Side-chain changes in a minibinder against a Shewanella DUF3019 protein

The site on this DUF3019 domain-containing protein from Shewanella posed a problem of mixed chemistry. Its strands carried isoleucine and valine alongside polar residues, and its loops added histidines and charges of both signs. A binder had to cover the nonpolar surface while leaving the polar groups a partner or access to water. All structures and binding effects described here were predicted by computation, not measured in a laboratory.

Target sequence: MALHGEALAADKPRLARLKLTPEQCITQTKAQSCDMQITLQWQLVHEELICIISDYGARQHWCNDSPEVDRLTLQIETHKDIHFVMISQATHKTLAKAQLTVSSVAAPQVRRRYRNPWSVF

Starting design, a minibinder of 65 residues: NNKKKSSFYYFYIQLLSEYLEVIEDTETEEEIEEMKKRFLEMDEGELEEMMREFFRIIEKRKKKD

Predicted structure:
């Protein structure tokens, strides 16, 4: 029986990877919503069923029915960041997280594009 | 070192608050607000664990519906 670093002393193995594509939505103004398709893809250390919980649409979650399903595509419309947490269906432990970041094209300073030219303070 | 509160901290706070209202059908608004204040005293790991437990409760109740 191994009692070495695999007893969770060496490092904390990642249970899963969760990738969001795209990770960012950039709007022209802060009033505009992001209206787009996003895809979550995951890779698991051990095949298992998962659920994805998000703050997009209160109390929404999605769970796969087969371990072979390794992605979820959503059509979303949002003014704000969306957070995703992937959990195990069996244990409900958090396996991975991802986030859609929503930002606007920052209006340049209306007065002028002036940086402190002689200072980095 | 680091700020201490990621955006996921507030994500858990929000979800826990919503789940709390679903789970507690007899609590007053004052009691719910007090419990929300307690969430703000917890760290992200504690909130994660509580989220796990609340989700378990919610899922069990869905099976009965």
């Amino acid at each position: 029986m191994a009692l070495h670093g695999e007893a969770l002393a060496a490092d904390k193995p990642r249970l899963a990877r969760l990738k969001l594509t795209p990770e960012q939505c950039i709007t022209q103004t802060k009033a505009q919503s992001c209206d787009m398709q996003i895809t979550l893809q995951w890779q698991l250390v051990h095949e298992e069923l998962i659920c994805i919980i998000s703050d997009y649409g209160a109390r929404q979650h999605w769970c796969n029915d087969s371990p072979e399903v390794d992605r979820l595509t959503l059509q979303i419309e949002t003014h704000k960041d969306i957070h995703f947490v992937m959990i195990s269906q069996a244990t409900h432990k958090t396996l991975a997280k991802a986030q859609l970041t929503v930002s606007s094209v920052a209006a340049p300073q209306v007065r002028r594009r002036y940086r402190n030219p002689w200072s980095v303070f | 070192n680091n700020k201490k509160k990621s955006s996921f901290y507030y994500f858990y706070i929000q979800l826990l608050s919503e789940y709390l209202e679903v789970i507690e059908d007899t609590e007053t608004e004052e009691e719910i607000e007090e419990m929300k204040k307690r969430f703000l005293e917890m760290d992200e790991g504690e909130l994660e664990e509580m989220m796990r437990e609340f989700f378990r409760i919610i899922e069990k109740r869905k099976k009965k519906d």

On the binder's first helix, F8 lay against target H83, V85, K97 and Q99, while F11 covered target I53, S54, D55, H83 and V85. On its third helix, F55 met target I53, H61, I87 and H92. Each candidate was made from the working design, the best so far, and compared with it. All changes were to the binder.

Once F8M was made in the starting design, the predicted interaction with the target was severely undermined. Methionine replaced a flat ring spanning four target strand residues with a flexible chain, and no reliable binding arrangement emerged. Nonpolar character alone was apparently not enough here, and the change was dropped.

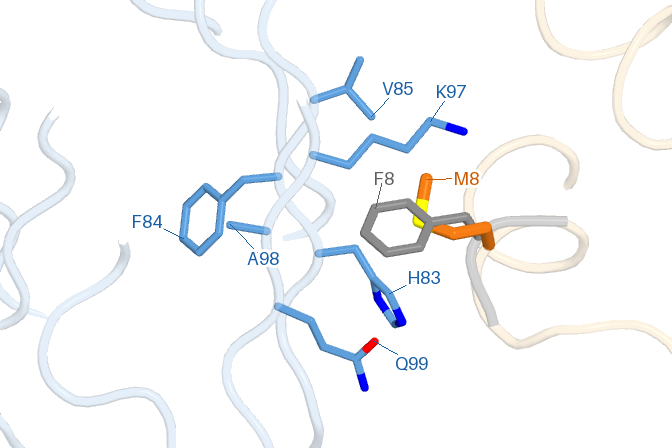
F8M beside target H83, V85, K97 and Q99, with the old side chain in gray, the new one in orange and target residues in blue. The close-ups each come from a single predicted structure, whose polar contacts are dashed; the text goes by what most predictions agree on, which may be fewer bonds.

With F8L and F55Y together, the modelled association seemed to deteriorate sharply. Leucine removed the ring over target V85, while tyrosine added a hydroxyl to the ring beside target I53 and I87. The binder could not be placed with confidence, and the pairing left each change's share unclear. Neither was kept.

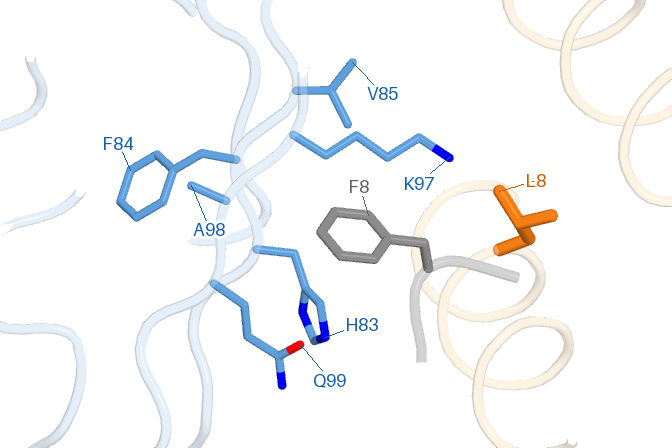
F8L laid onto the earlier design's pose, near target H83, V85, K97 and Q99.

The affinity of the candidate carrying S7D and L15I was estimated to be higher than that of the working design. On the first helix, S7 had hydrogen-bonded to target H83 and Q99. Aspartate kept only the Q99 bond and brought a negative charge close to target D81. Isoleucine at 15 rested on target I53, as leucine had, and binder E48 stopped packing against target T94. These contacts did not explain the gain. Both changes entered the working design.

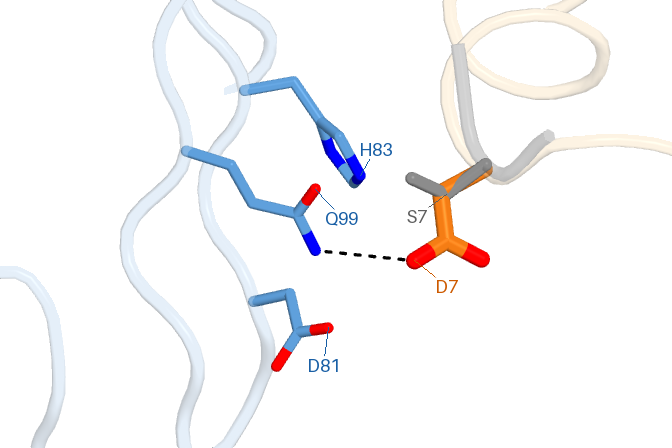
S7D with target D81, H83 and Q99.

Once Y19K and R52E were made, the computed interaction was greatly weakened. Binder Y19 had only grazed target I53 and H61, whereas R52, on the third helix, had bonded to the backbone of target T91 and lain along H92 and K93. Glutamate is shorter and cannot donate hydrogen bonds as arginine does, which may have released that loop, although Y19K could also have contributed. No dependable complex was found, and both were discarded.

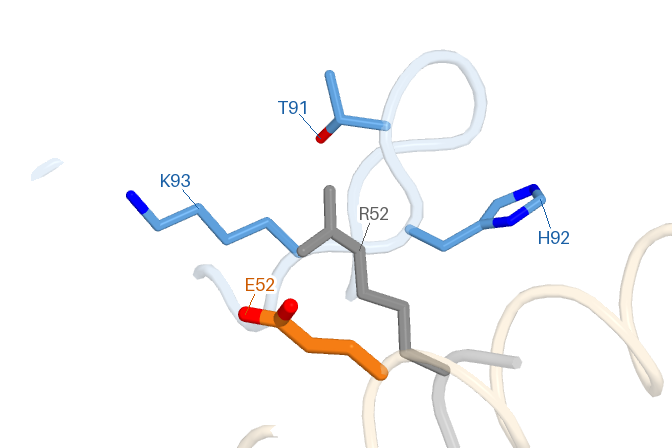
R52E placed on the earlier design's pose, beside target T91, H92 and K93.

With E48P, the predicted association seemed to become far poorer. Binder E48 had hydrogen-bonded to target T94, and the candidate had no convincing bound position. Proline lacks both the carboxylate and the backbone hydrogen that a helix uses, so it may have distorted the third helix as well as removing the bond. Glutamate stayed.

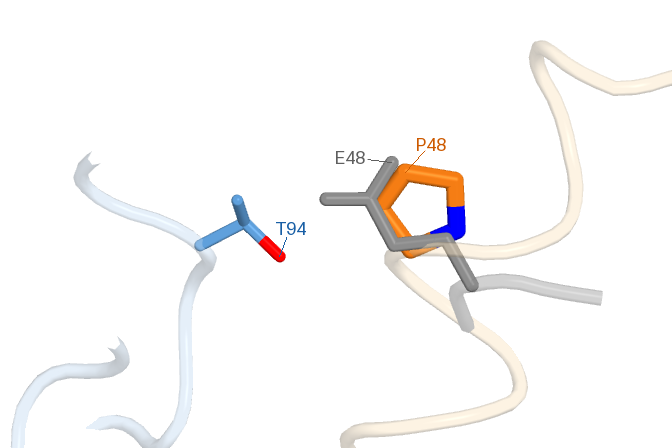
E48P overlaid on the earlier design's pose, next to target T94.

The F11M candidate's affinity was estimated to be far below that of the working design. Methionine reached the same five target residues as phenylalanine, including I53 and V85. Elsewhere, binder Y12 gained contact with target V85, and binder R52 lost its bond to the target T91 backbone. The contacts hardly accounted for so large a loss, though a flexible chain may have fitted this surface less closely than the ring. F11 was retained.

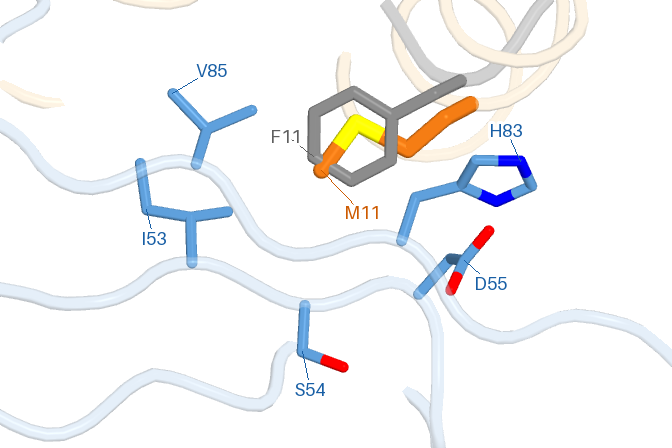
F11M among target I53, S54, D55, H83 and V85.

Once D7S was made, the predicted interaction was strengthened. The restored serine again touched and hydrogen-bonded to target H83, kept the bond to Q99, and removed the negative charge near target D81. A small neutral hydroxyl probably suited this polar spot because it could serve both partners without repulsion. This candidate became the working design, with I15 carried forward.

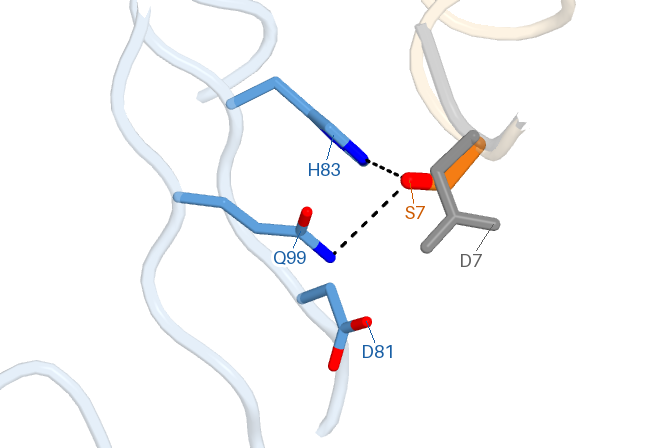
D7S with target D81, H83 and Q99.

With F8M and F55L, the modelled association seemed to deteriorate. M8 kept target H83 and K97 but lost V85 and Q99, while L55 kept target C51, I53, H61 and I87 but lost H92. Binder Q14 and Y19 gained contacts with target D55 and H61, respectively. However, three polar links disappeared: binder S7 to target Q99, binder R52 to target T91, and the salt bridge from binder E44 to target K97. Reduced coverage may have loosened both helices, and the pair was set aside.

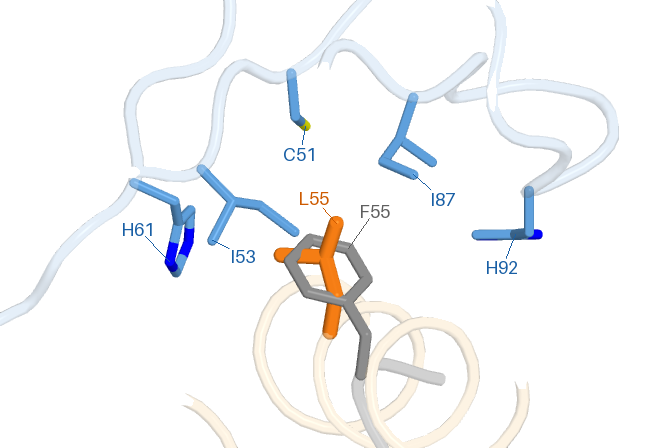
F55L among target C51, I53, H61, I87 and H92.

For F8M combined with E48D, affinity was estimated to be much lower than that of the working design. The changes removed the ring over target V85 and shortened the acid that bonded to target T94. With no trustworthy complex to inspect, the loss could not be traced to particular contacts. Neither change was adopted.

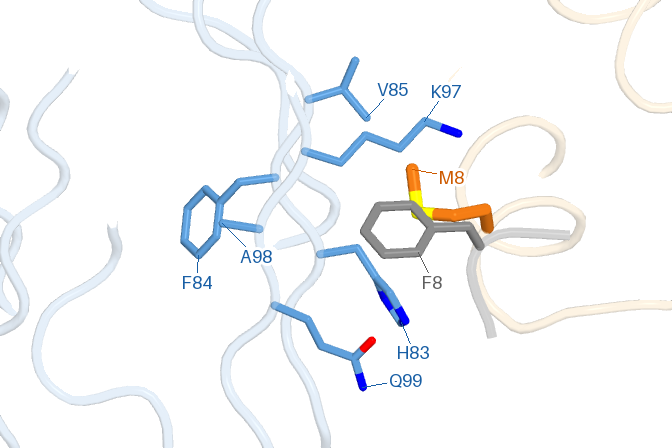
F8M near target H83, V85, K97 and Q99.

Once F8M was made alone in the working design, now carrying I15, the computed interaction was again badly undermined. Methionine touched target H83 and K97 but not V85 or Q99, and the same three polar links from binder S7, E44 and R52 were lost. This suggested that the ring helped seat the wider interface. The contacts did not show why the loss had been milder alongside F55L. F8 remained.

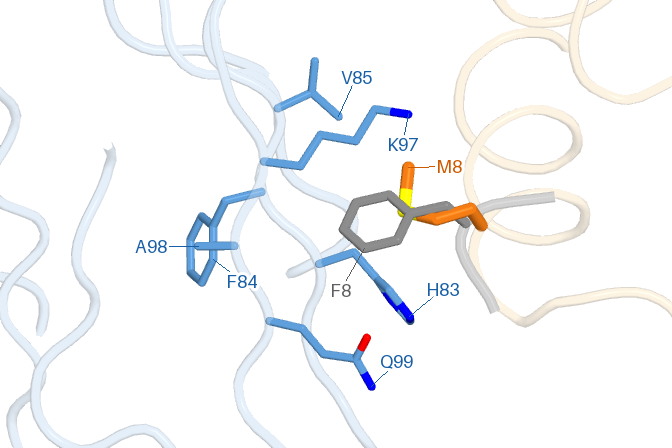
F8M with target H83 to V85 and K97 to Q99.

With F11W, the predicted association seemed to worsen greatly. Tryptophan kept all five target neighbours and added a hydrogen bond to the backbone of target H83, while binder Q14 lost its bond to the backbone of target D55. That exchange did not readily explain the result. Since methionine had also fared poorly, the position probably depended on phenylalanine's particular size and shape, and the change was rejected.

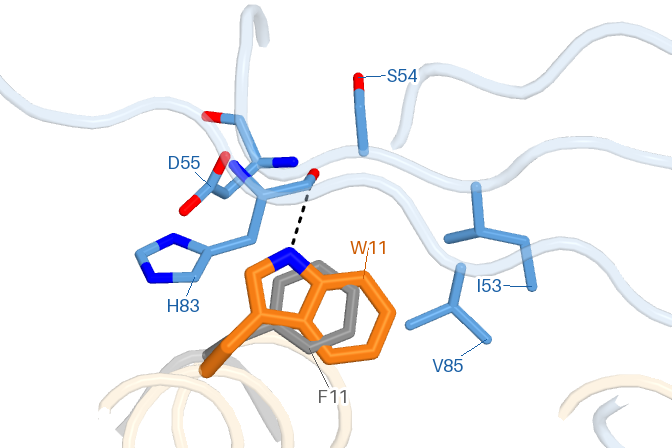
F11W among target I53, S54, D55, H83 and V85.

The affinity of the candidate with E48D and F55L was estimated to be close to that of the working design. D48 preserved the hydrogen bond to target T94. L55 kept only target H92 of the ring's five neighbours, binder E59 switched its hydrogen bond from target H61 to H92, and binder R56 lost contact with that same H92. The rearrangement may have offset the lost packing, but neither change was tested alone, and neither was carried forward.

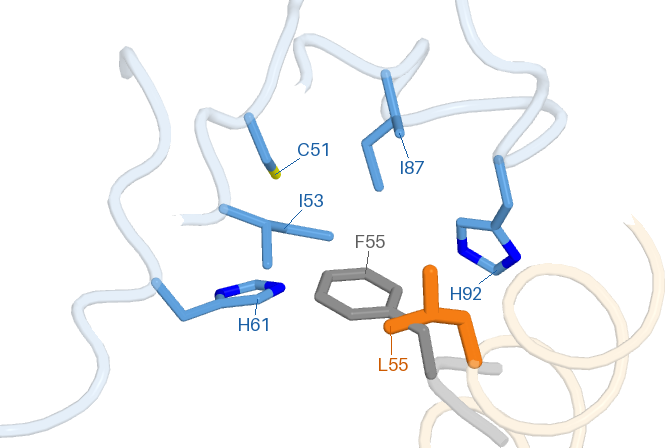
F55L beside target C51, I53, H61, I87 and H92.

Once F8Y was made, the modelled interaction was weakened. Tyrosine still covered target H83, V85 and K97, but traded contact with Q99 for a hydrogen bond to the backbone of target A98. Binder E59 also lost its bond to target H61. Keeping a ring probably made this less costly than F8M alone, yet the new bond apparently did not repay the cost of accommodating a hydroxyl. Phenylalanine was kept.

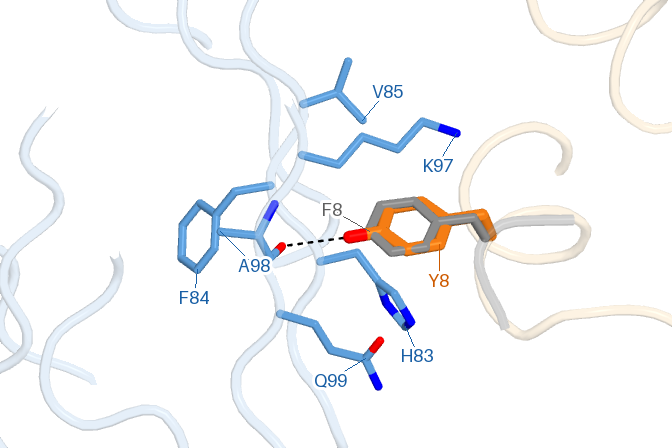
F8Y with target H83, V85, K97, A98 and Q99.

With E18D, the predicted association seemed to hold. On the first helix, glutamate had leaned against target R59, and the shorter aspartate formed a salt bridge with it instead. Binder Q14 meanwhile lost its bond to the target D55 backbone. Gain and loss may have cancelled, and the working design was unchanged.

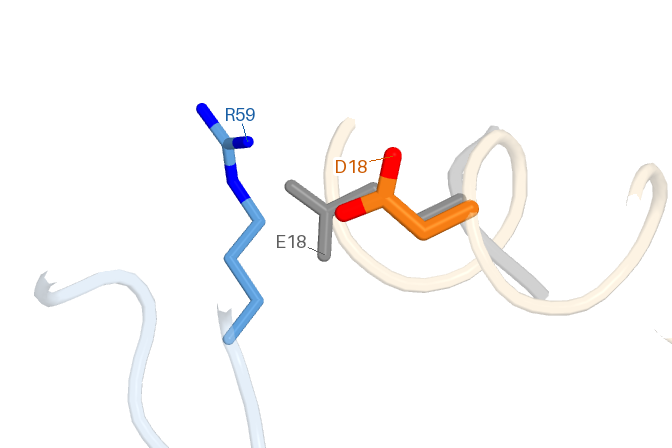
E18D beside target R59.

The F55R candidate's affinity was estimated to be far lower than that of the working design. Phenylalanine had sat against target C51, I53 and I87 and the histidines H61 and H92, whereas arginine yielded no credible complex. Burying a charge against that largely nonpolar patch was probably too costly, and the change was dropped.

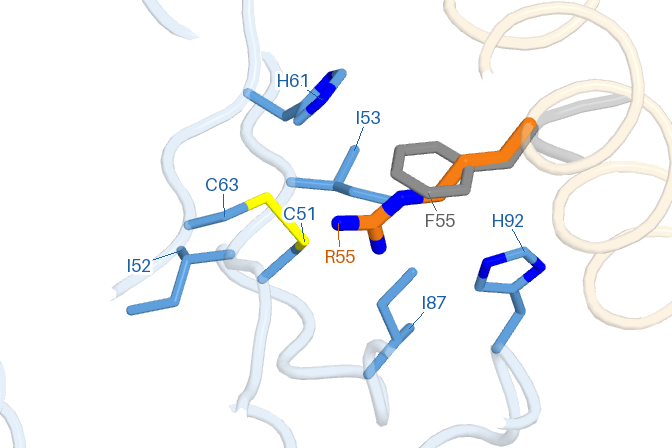
F55R laid onto the earlier design's pose, among target C51, I53, H61, I87 and H92.

Once R38E was made, the computed interaction was preserved at about the level of the working design. This position lay on the second helix, and neither side chain made lasting contact with the target, which probably explained why a full charge reversal mattered so little. R38 was left in place.

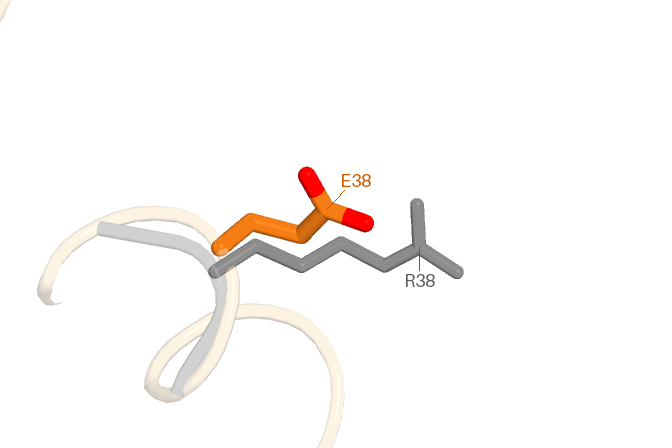
R38E, with no target residue near enough to be drawn.

With F55Y alone, the modelled association seemed to deteriorate severely. One added hydroxyl on the ring beside target C51, I53 and I87 was enough to leave the binder without a reliable placement. It may have been crowded or buried without a partner. Together with the arginine and leucine candidates, this pointed to a preference for nonpolar side chains, and F55 stayed.

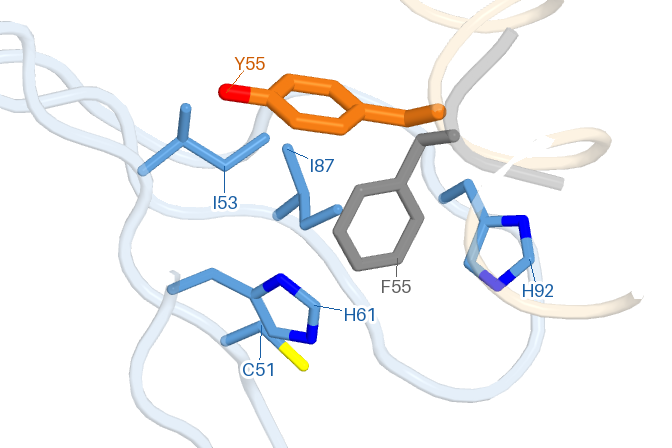
F55Y placed on the earlier design's pose, among target C51, I53, H61, I87 and H92.

The E48H candidate's affinity was estimated to be lower than that of the working design. Histidine kept the hydrogen bond to target T94 and added packing against it. However, binder F8 lost target Q99, binder E44 lost its salt bridge to target K97, and binder R52 moved its bond from the backbone of target T91 to that of H92. The bulkier ring or the missing negative charge may have shifted the binder, and the change was not kept.

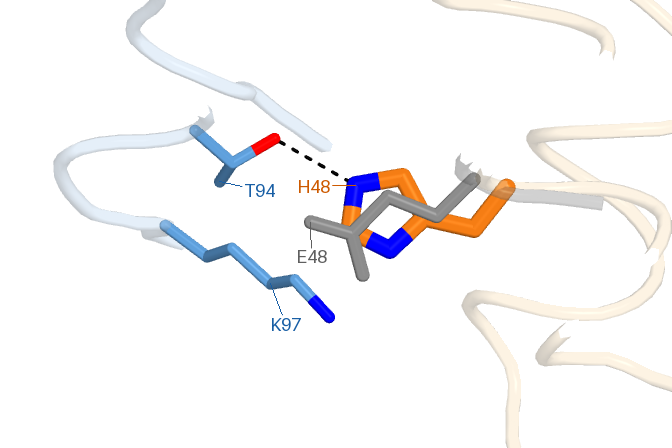
E48H with target T94 and K97.

The best design overall was the one obtained after D7S: NNKKKSSFYYFYIQILSEYLEVIEDTETEEEIEEMKKRFLEMDEGELEEMMREFFRIIEKRKKKD

It differed from the start only by L15I, yet was predicted to bind far better, with a confidently modelled interface. Both side chains touched target I53, so the reason remained uncertain. Isoleucine's branching may have seated the first helix differently, since the final complex also had binder Y12 bonded to target K97, binder Q14 bonded to the target D55 backbone, and binder E21 paired with target R59.

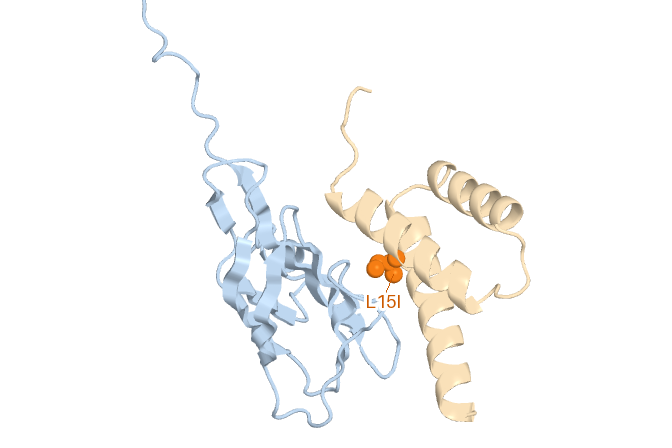
The whole final complex, with the target in pale blue, the binder in pale orange and the side chain changed by L15I as orange spheres.

Overall, the predictions favored a binder with a closely fitted nonpolar centre: phenylalanine at 8 and 11 over target V85 and H83, isoleucine at 15 against target I53, and phenylalanine at 55 beside target I53 and I87, where leucine held level only in company with E48D. Around that centre they favored neutral serine at 7 near target D81 and an acid at 48 for target T94. They probably also favored arginine at 52 for the target T91 loop, though it was never changed alone. Position 18 accepted either acid, and position 38 either charge. They disfavored methionine at 8 or 11, larger rings at those positions, a hydroxyl or positive charge at 55, and proline or histidine at 48. An extra hydrogen bond from position 8 or 11 did not make up for replacing phenylalanine.